The binder covers a patch of a DUF3024 domain-containing protein from Betaproteobacteria, where a loop bearing hydrophobic side chains leads into an arginine-rich helix, with the start of another helix nearby.

Target sequence: MAVARLPSLLKPANPLVSERELTRRRIARALGERKRYRYVKPAVTTTEEGWLITSPCCSRNVDPDGGVIDIARLSRHEGEWSLLARDASRSGWLIHATATRLEALLKILCEDEERVFWP

Starting design, an 84-residue helical minibinder: NEEERRRRFKEELVKRFKEIIEEARRQGKATASQYAEYQKLLQTLREKAKSAEALIEVIYYIAARLPDDMFQKFVRALREAQAQ

Backbone model:
């Protein structure tokens, strides 16, 4: 006999673990395993739209907000993952690739064969 | 009480994670080396998640180390165990 789960409208108010934090940690671990661009020290933060990968730059001593370089964004929408690259010419973000599996996009990001993400 | 609920959650999660690992091995999706690593993660969950804080950190540790298909099954197991 199948046992029905509680209806979604009765979801726990305070879940034990955050699924967004689970994902943030998976992204961070994958970046830590990259073979290339080891001179960059990226940070992964959770945003309303997904996850943002940045580099806190220590060489910009004259700008208190300076030295943060945007590397990539990741988002998930309706079961599809998107990897976004910085559009330098328009100060925005462009979808670079999509996939059903996060691992595929993390491979693209970490290898960066087209040299669009890492400084 | 909260301690009993946490203990039942952990027991269910251990059971479900073991099933996920064994399924991956049966389906040829885990090498012997990967299977051994997953068994170490399972043992970590059994032995080192003795407080609420430790349990949360062990769950995050495990989730970061699973391939995507096992991760999604693990997340489903988390959701279902919390609904208990």
């Amino acid at each position: 006999m199948a046992v029905a789960r509680l209806p979604s409208l009765l979801k726990p108010a305070n879940p034990l673990v955050s699924e967004r934090e689970l994902t943030r940690r998976r992204i961070a671990r994958a970046l830590g395993e990259r073979k290339r661009y080891r001179y960059v020290k990226p940070a992964v933060t959770t945003t309303e739209e997904g996850w943002l990968i940045t580099s806190p730059c220590c060489s910009r001593n004259v700008d208190p907000d300076g030295g943060v370089i945007d590397i990539a964004r990741l988002s998930r929408h309706e079961g599809e993952w998107s990897l976004l690259a910085r559009d330098a010419s328009r100060s925005g973000w462009l979808i670079h690739a999509t996939a059903t599996r996060l691992e595929a996009l993390l491979k693209i990001l970490c290898e960066d064969e087209e040299r669009v993400f890492w400084p | 009480n909260e301690e009993e609920r946490r203990r039942r959650f952990k027991e269910e999660l251990v059971k479900r994670f073991k099933e996920i690992i064994e399924e991956a091995r049966r389906q040829g999706k885990a090498t012997a080396s990967q299977y051994a690593e997953y068994q170490k993660l399972l043992q970590t969950l059994r032995e080192k998640a003795k407080s609420a804080e430790a349990l949360i950190e062990v769950i995050y540790y495990i989730a970061a180390r699973l391939p995507d298909d096992m991760f999604q099954k693990f997340v489903r197991a988390l959701r279902e165990a919390q609904a208990q």

Nothing here comes from an experiment: all structures and changes in binding are computed predictions. Each candidate makes one or more swaps in the template, the best binder so far.

## Position 60

What does Tyr60Val do in helix 3? The candidate is predicted to bind far worse. The tyrosine lies against the target's Val17, Glu21, Leu22 and Arg25 and hydrogen-bonds to its Ser18 backbone. Valine gives no reliable docking, suggesting that this particular template depends on the ring's reach.

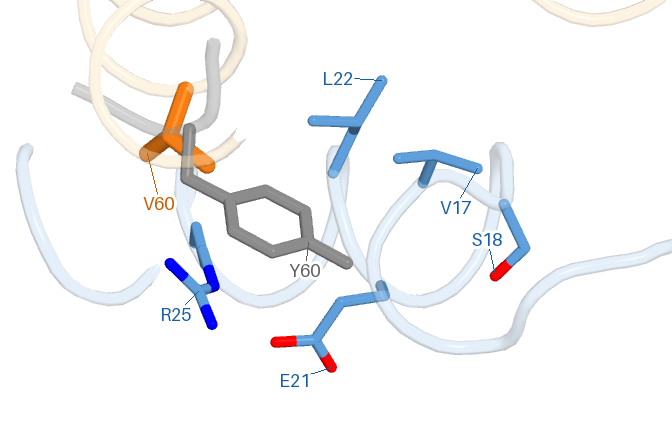
Tyr60Val near target Val17, Ser18, Leu22 and Arg25, with the old side chain gray, the new one orange and target residues blue. Dashes in these pictures mark polar contacts in a single prediction; a bond that most other predictions lack is treated as absent in the text.

## Position 56

And Ile56Val, in the same helix? This one is predicted to bind better and becomes the template. The shorter side chain keeps target Leu16 but leaves Val17. Elsewhere, binder Asp68 trades two hydrogen bonds for a salt bridge with target Arg101. These mixed changes do not clearly explain the gain.

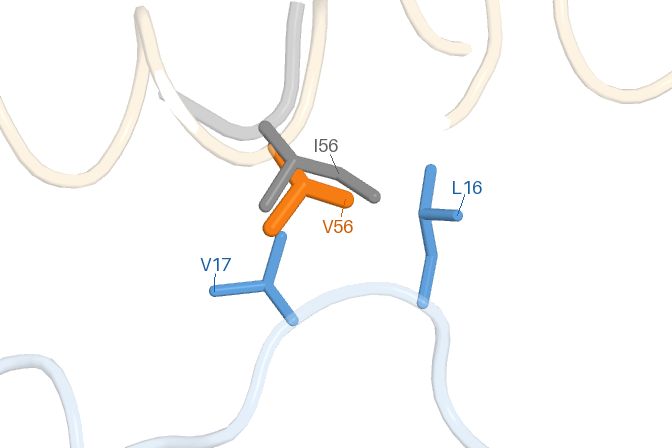
Ile56Val beside target Leu16 and Val17.

## Position 9

How does Phe9Trp fare in helix 1? It is predicted to bind about as well, so the template stays. Either ring rests on target Leu16, and the extra bulk seems to add nothing.

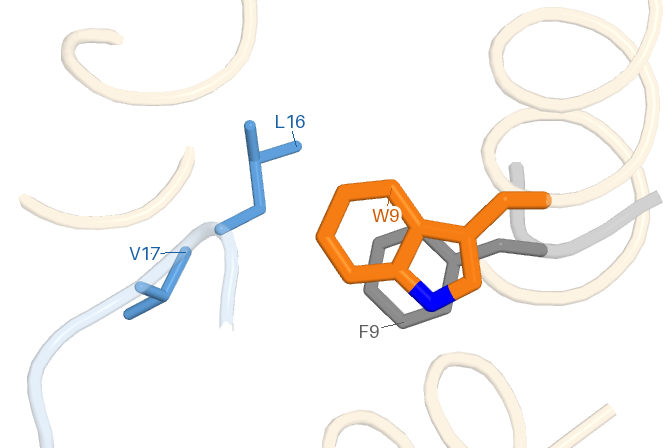
Phe9Trp beside target Leu16 and Val17.

## Positions 65 and 78

What about Arg65Glu + Leu78Glu, in helices 3 and 4? Predicted binding is far worse, with no dependable placement. Binder Arg65 sits against the like-charged target Arg29, while binder Leu78 grazes target Val17 and Leu22. Putting charge near those hydrophobic residues may outweigh any relief of repulsion, but neither swap is tested alone.

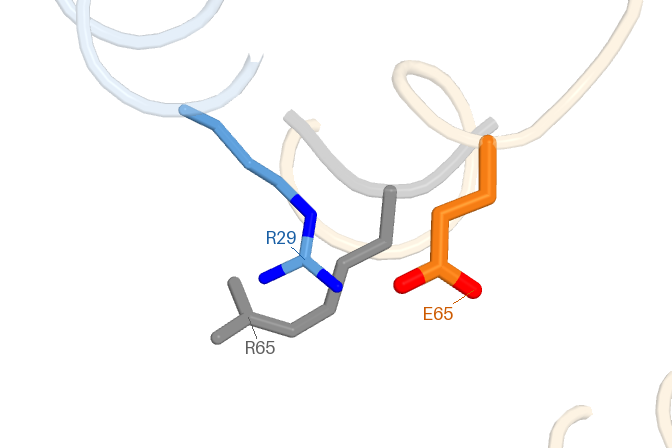
Arg65Glu near target Arg29, with the candidate overlaid on the template's pose.

## Position 67

Does Pro67Ser, in the loop before helix 4, matter? Yes, it is predicted to bind better and is carried forward. Proline brushes target Arg26, and serine brushes Glu103 too. Binder Asp68 regains hydrogen bonds to the target's Leu102 and Glu103 backbone while leaving Arg101, and binder Phe71 returns to target Leu22. A more flexible loop may let these neighbours settle.

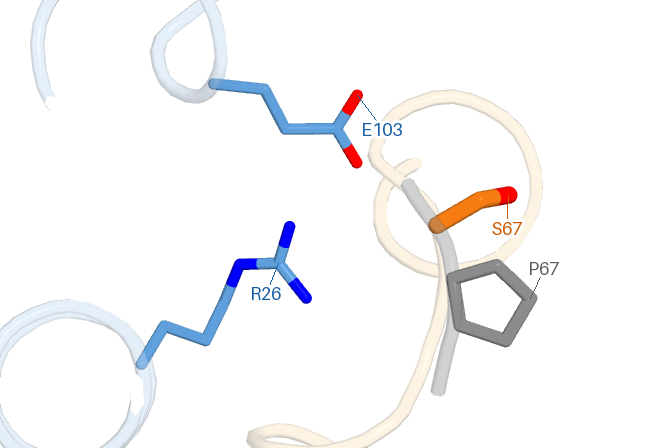
Pro67Ser near target Arg26 and Glu103.

## Position 64

What follows from Ala64Glu in helix 3? The design is predicted to bind far worse. Alanine fits against target Arg25 and Arg29; glutamate forms a salt bridge with the first but loses the second. Binder Ala63 also leaves target Leu22, and binder Asp68 loses two hydrogen bonds, so the bridge may come at the expense of fit.

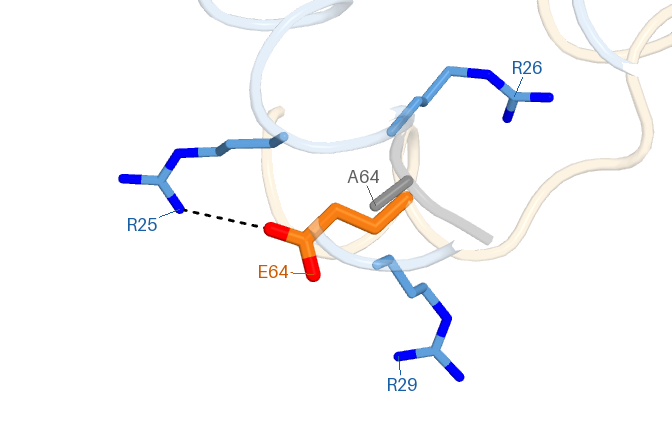
Ala64Glu among target Arg25, Arg26 and Arg29.

## Position 82

Where does Gln82Glu, in helix 4, leave us? Predicted binding is about the same, and the template stands. Glutamine touches target Pro15 and Leu16, hydrogen-bonding to the latter's backbone, whereas glutamate only skims target Leu10 and Pro12. The old contacts appear dispensable here.

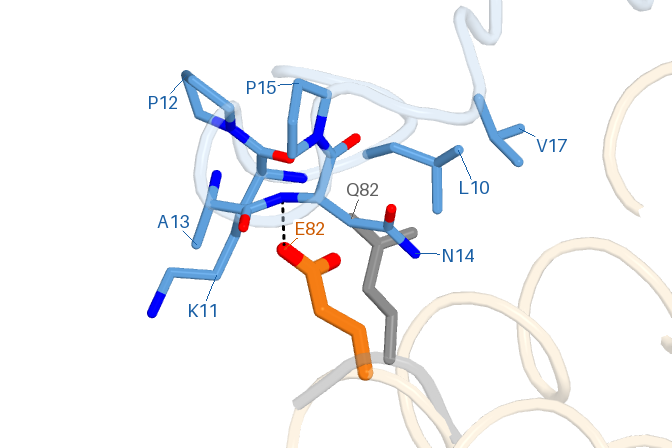
Gln82Glu along the target loop, including Leu10, Pro12 and Pro15.

## Position 68

What happens with Asp68Tyr at the start of helix 4? It is predicted to bind far worse. Aspartate forms a salt bridge with target Arg26 and hydrogen-bonds to the Leu102 and Glu103 backbone. Tyrosine instead leans on target Arg101, Leu102 and Glu103 and hydrogen-bonds to target Trp81. A compact carboxylate probably suits this spot because it can engage both arginine and backbone.

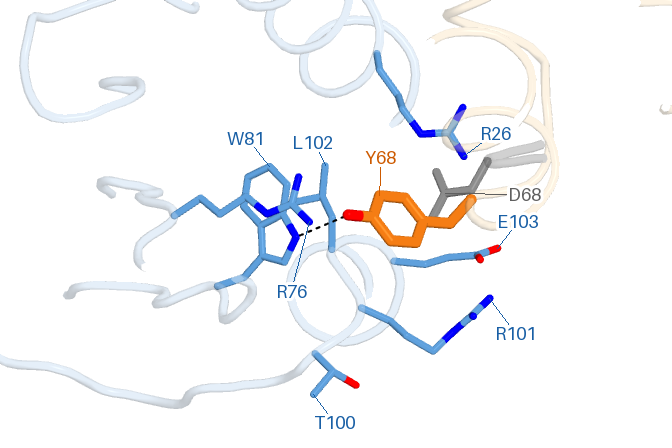
Asp68Tyr with target Arg26, Trp81, Arg101, Leu102 and Glu103.

## Position 66

How about Leu66Glu, in the loop after helix 3? Binding is predicted to be far worse. The leucine's backbone hydrogen-bonds to target Arg26, while the candidate has no convincing bound arrangement. Glutamate has the same backbone, so leucine's side chain may help hold the loop in shape.

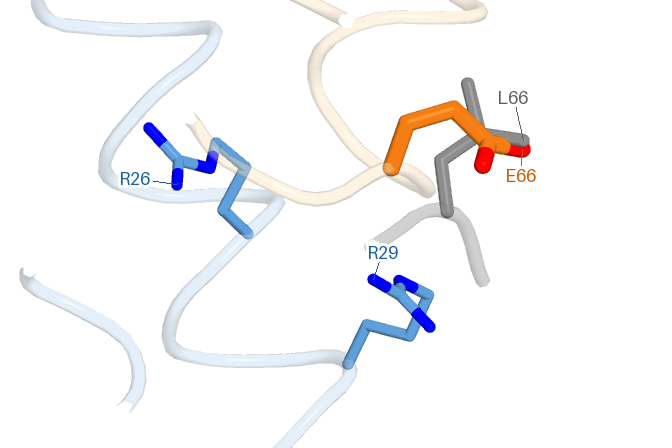
Leu66Glu near target Arg26 and Arg29.

## Positions 63 and 69

What would you expect of Ala63Ile + Asp69Gln, in helices 3 and 4? This candidate is predicted to bind far worse and cannot be placed reliably. In the template, Ala63 nestles against target Leu22, its backbone bonded to Arg26, and binder Asp69 pairs with target Arg101. Crowding, the lost charge or both could be responsible.

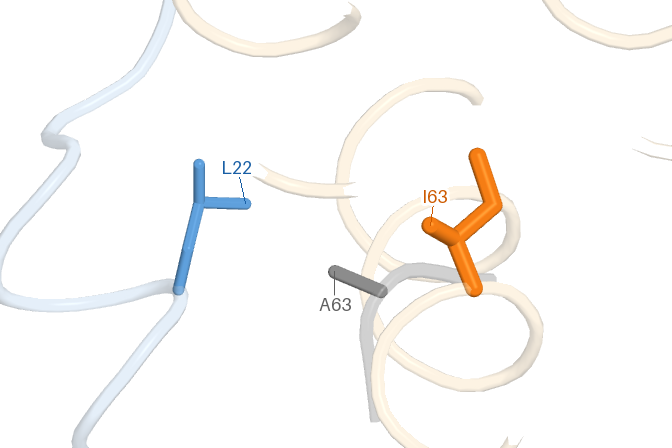
Ala63Ile beside target Leu22, with the candidate overlaid on the template's pose.

## Positions 56 and 60

And Val56Tyr + Tyr60Ile, both in helix 3? The prediction is far worse binding. Binder position 56 goes from touching target Leu16 and Val17 in this template to Leu6 and Leu16, while position 60 retains only target Arg25. The binder shifts and sheds other contacts, including its Glu57 salt bridge to target Arg25. Apparently one ring cannot stand in for the other.

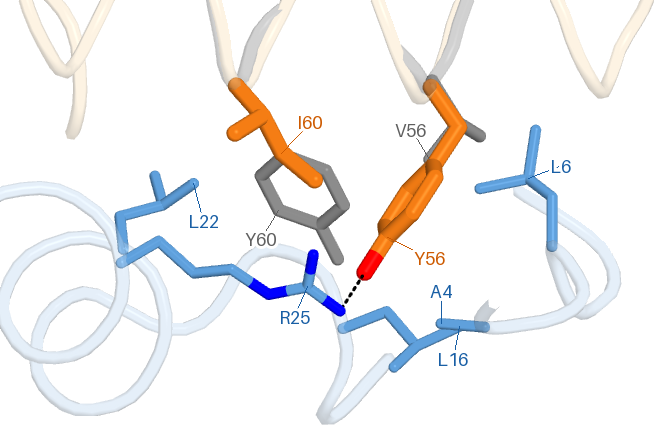
Val56Tyr + Tyr60Ile near target Leu6, Leu16, Leu22 and Arg25, with the old binder overlaid on the new pose.

## Position 71

What does Phe71Met bring to helix 4? It is predicted to bind far worse. Both side chains touch target Leu22 and Arg26, so the contacts offer no explanation. Perhaps a rigid, flat ring fills the space better than a flexible chain.

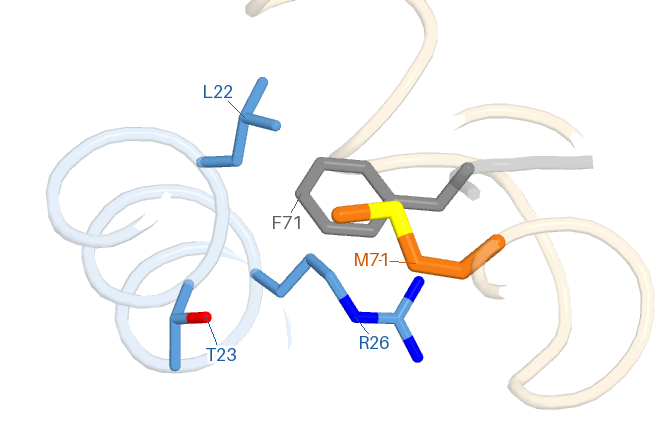
Phe71Met with target Leu22, Thr23 and Arg26.

## Positions 63 and 65

How does Ala63Glu + Arg65Glu play out in helix 3? Modelled binding is far worse. The original residues meet target Leu22, Arg26 and Arg29, but no trustworthy complex emerges with the glutamates. Acids might seem suited to those arginines, yet position 63 may lack room, though its effect is not isolated.

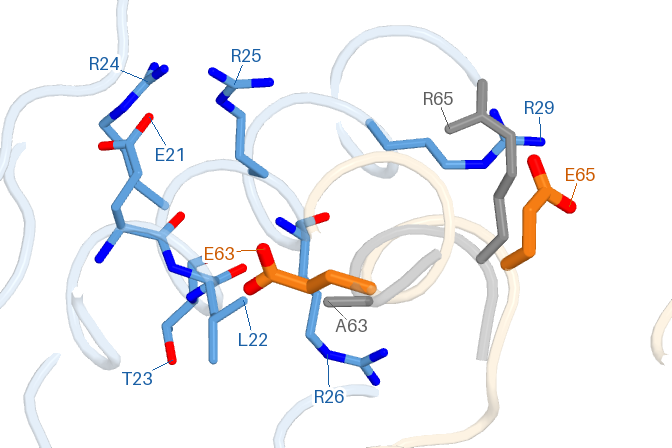
Ala63Glu + Arg65Glu near target Leu22, Arg26 and Arg29, overlaid on the template's pose.

## Positions 59 and 69

What of Ile59Val + Asp69Asn, in helices 3 and 4? The candidate is predicted to bind worse. Valine still reaches target Val17, but neutral asparagine gives up the salt bridge to target Arg101, and binder Asp68 loses two hydrogen bonds. These losses may outweigh new contacts with target Val17 and Glu19, although either swap could be the cause.

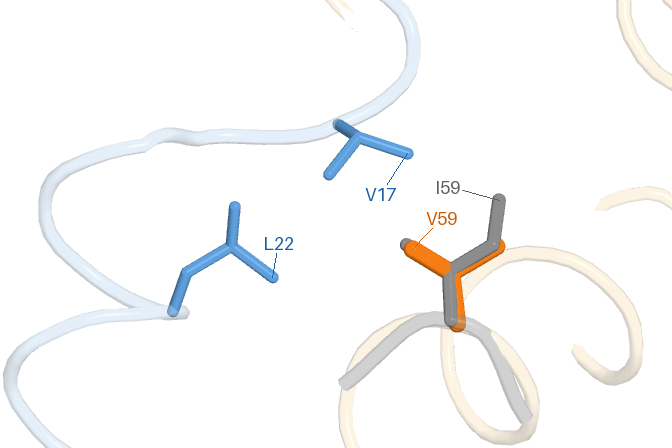
Ile59Val beside target Val17 and Leu22.

## Positions 9 and 82

What comes of Phe9Ile + Gln82Glu, in helices 1 and 4? The result is predicted to bind better, and both swaps enter the template. Isoleucine keeps target Leu16. Glutamate touches target Pro12 and Pro15, retaining the Leu16 backbone bond. Binder Arg5, Arg6 and Arg79 gain contacts with target Asn14, Leu16 and Val17, respectively. Since Gln82Glu alone changes little, Ile9 probably contributes, by itself or through the pairing.

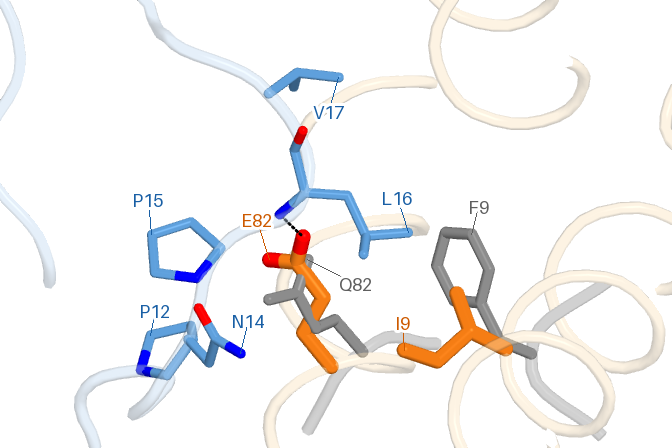
Phe9Ile + Gln82Glu with target Pro12, Asn14, Pro15, Leu16 and Val17.

## Position 64 revisited

How does Ala64Glu fare in this template's helix 3? It is predicted to bind worse. Glutamate keeps alanine's partners, adds target Arg26 and again bridges to Arg25, but binder Tyr60 loses its bond to target Ser18, and binder Arg6 leaves target Leu16. Both attempts suggest that small size matters more here than complementary charge.

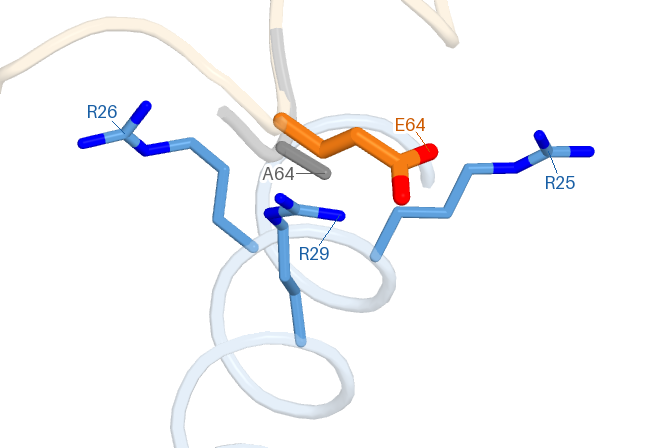
Ala64Glu beside target Arg25, Arg26 and Arg29.

## Positions 50 and 60

What about Lys50Asn + Tyr60Val, in a loop and helix 3? It is predicted to bind about equally well, so the template stays. Neither residue at position 50 steadily contacts the target. Valine keeps only target Leu22 and Arg25, and binder Glu57 and Ile59 lose their contacts, while binder Ala63 regains target Leu22. The contacts do not explain why valine is now tolerated; the earlier swaps or Asn50 may compensate.

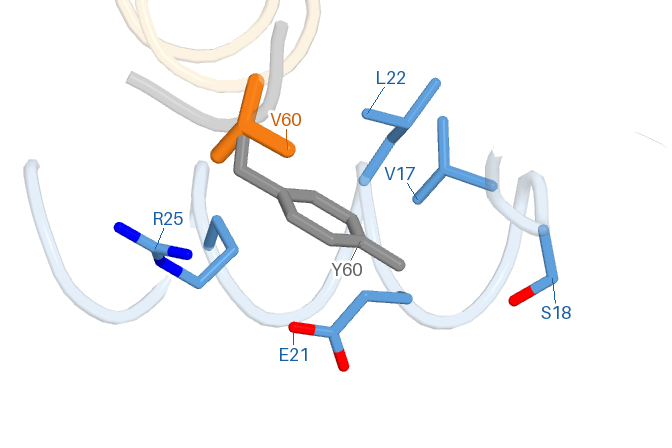
Tyr60Val near target Val17, Ser18, Glu21, Leu22 and Arg25.

## What this target wants

The best design carries Phe9Ile + Ile56Val + Pro67Ser + Gln82Glu. It is predicted to bind far better than the start, with a confidently modelled interface.

Final sequence: NEEERRRRIKEELVKRFKEIIEEARRQGKATASQYAEYQKLLQTLREKAKSAEALVEVIYYIAARLSDDMFQKFVRALREAEAQ

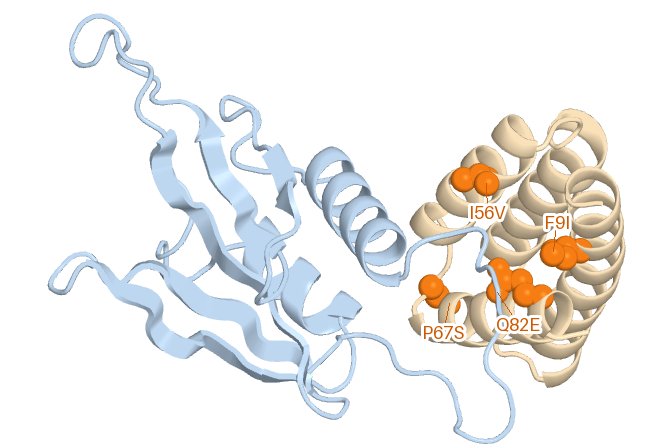
The final complex, with the target pale blue, the binder pale orange and side chains that differ from the start as orange spheres.

Against target Leu16, the predictions favor modest, branched hydrophobic side chains: binder Val56 and Ile9, the latter alongside Glu82. Around target Leu22 and Arg26, they favor the binder's aromatic Phe71 and acidic Asp68, which also grips the target's Leu102 and Glu103 backbone. The adjoining binder loop does best with Leu66 and Ser67. Binder Tyr60 spans the target's loop and helix and is the safer choice, though its importance depends on context.

The predictions also favor keeping binder Ala64 and, on the weaker evidence of paired swaps, a small residue at 63 and an acid at 69. They discourage adding acids simply because the target offers arginines: every candidate with glutamate at binder positions 63 to 66 is predicted to bind worse.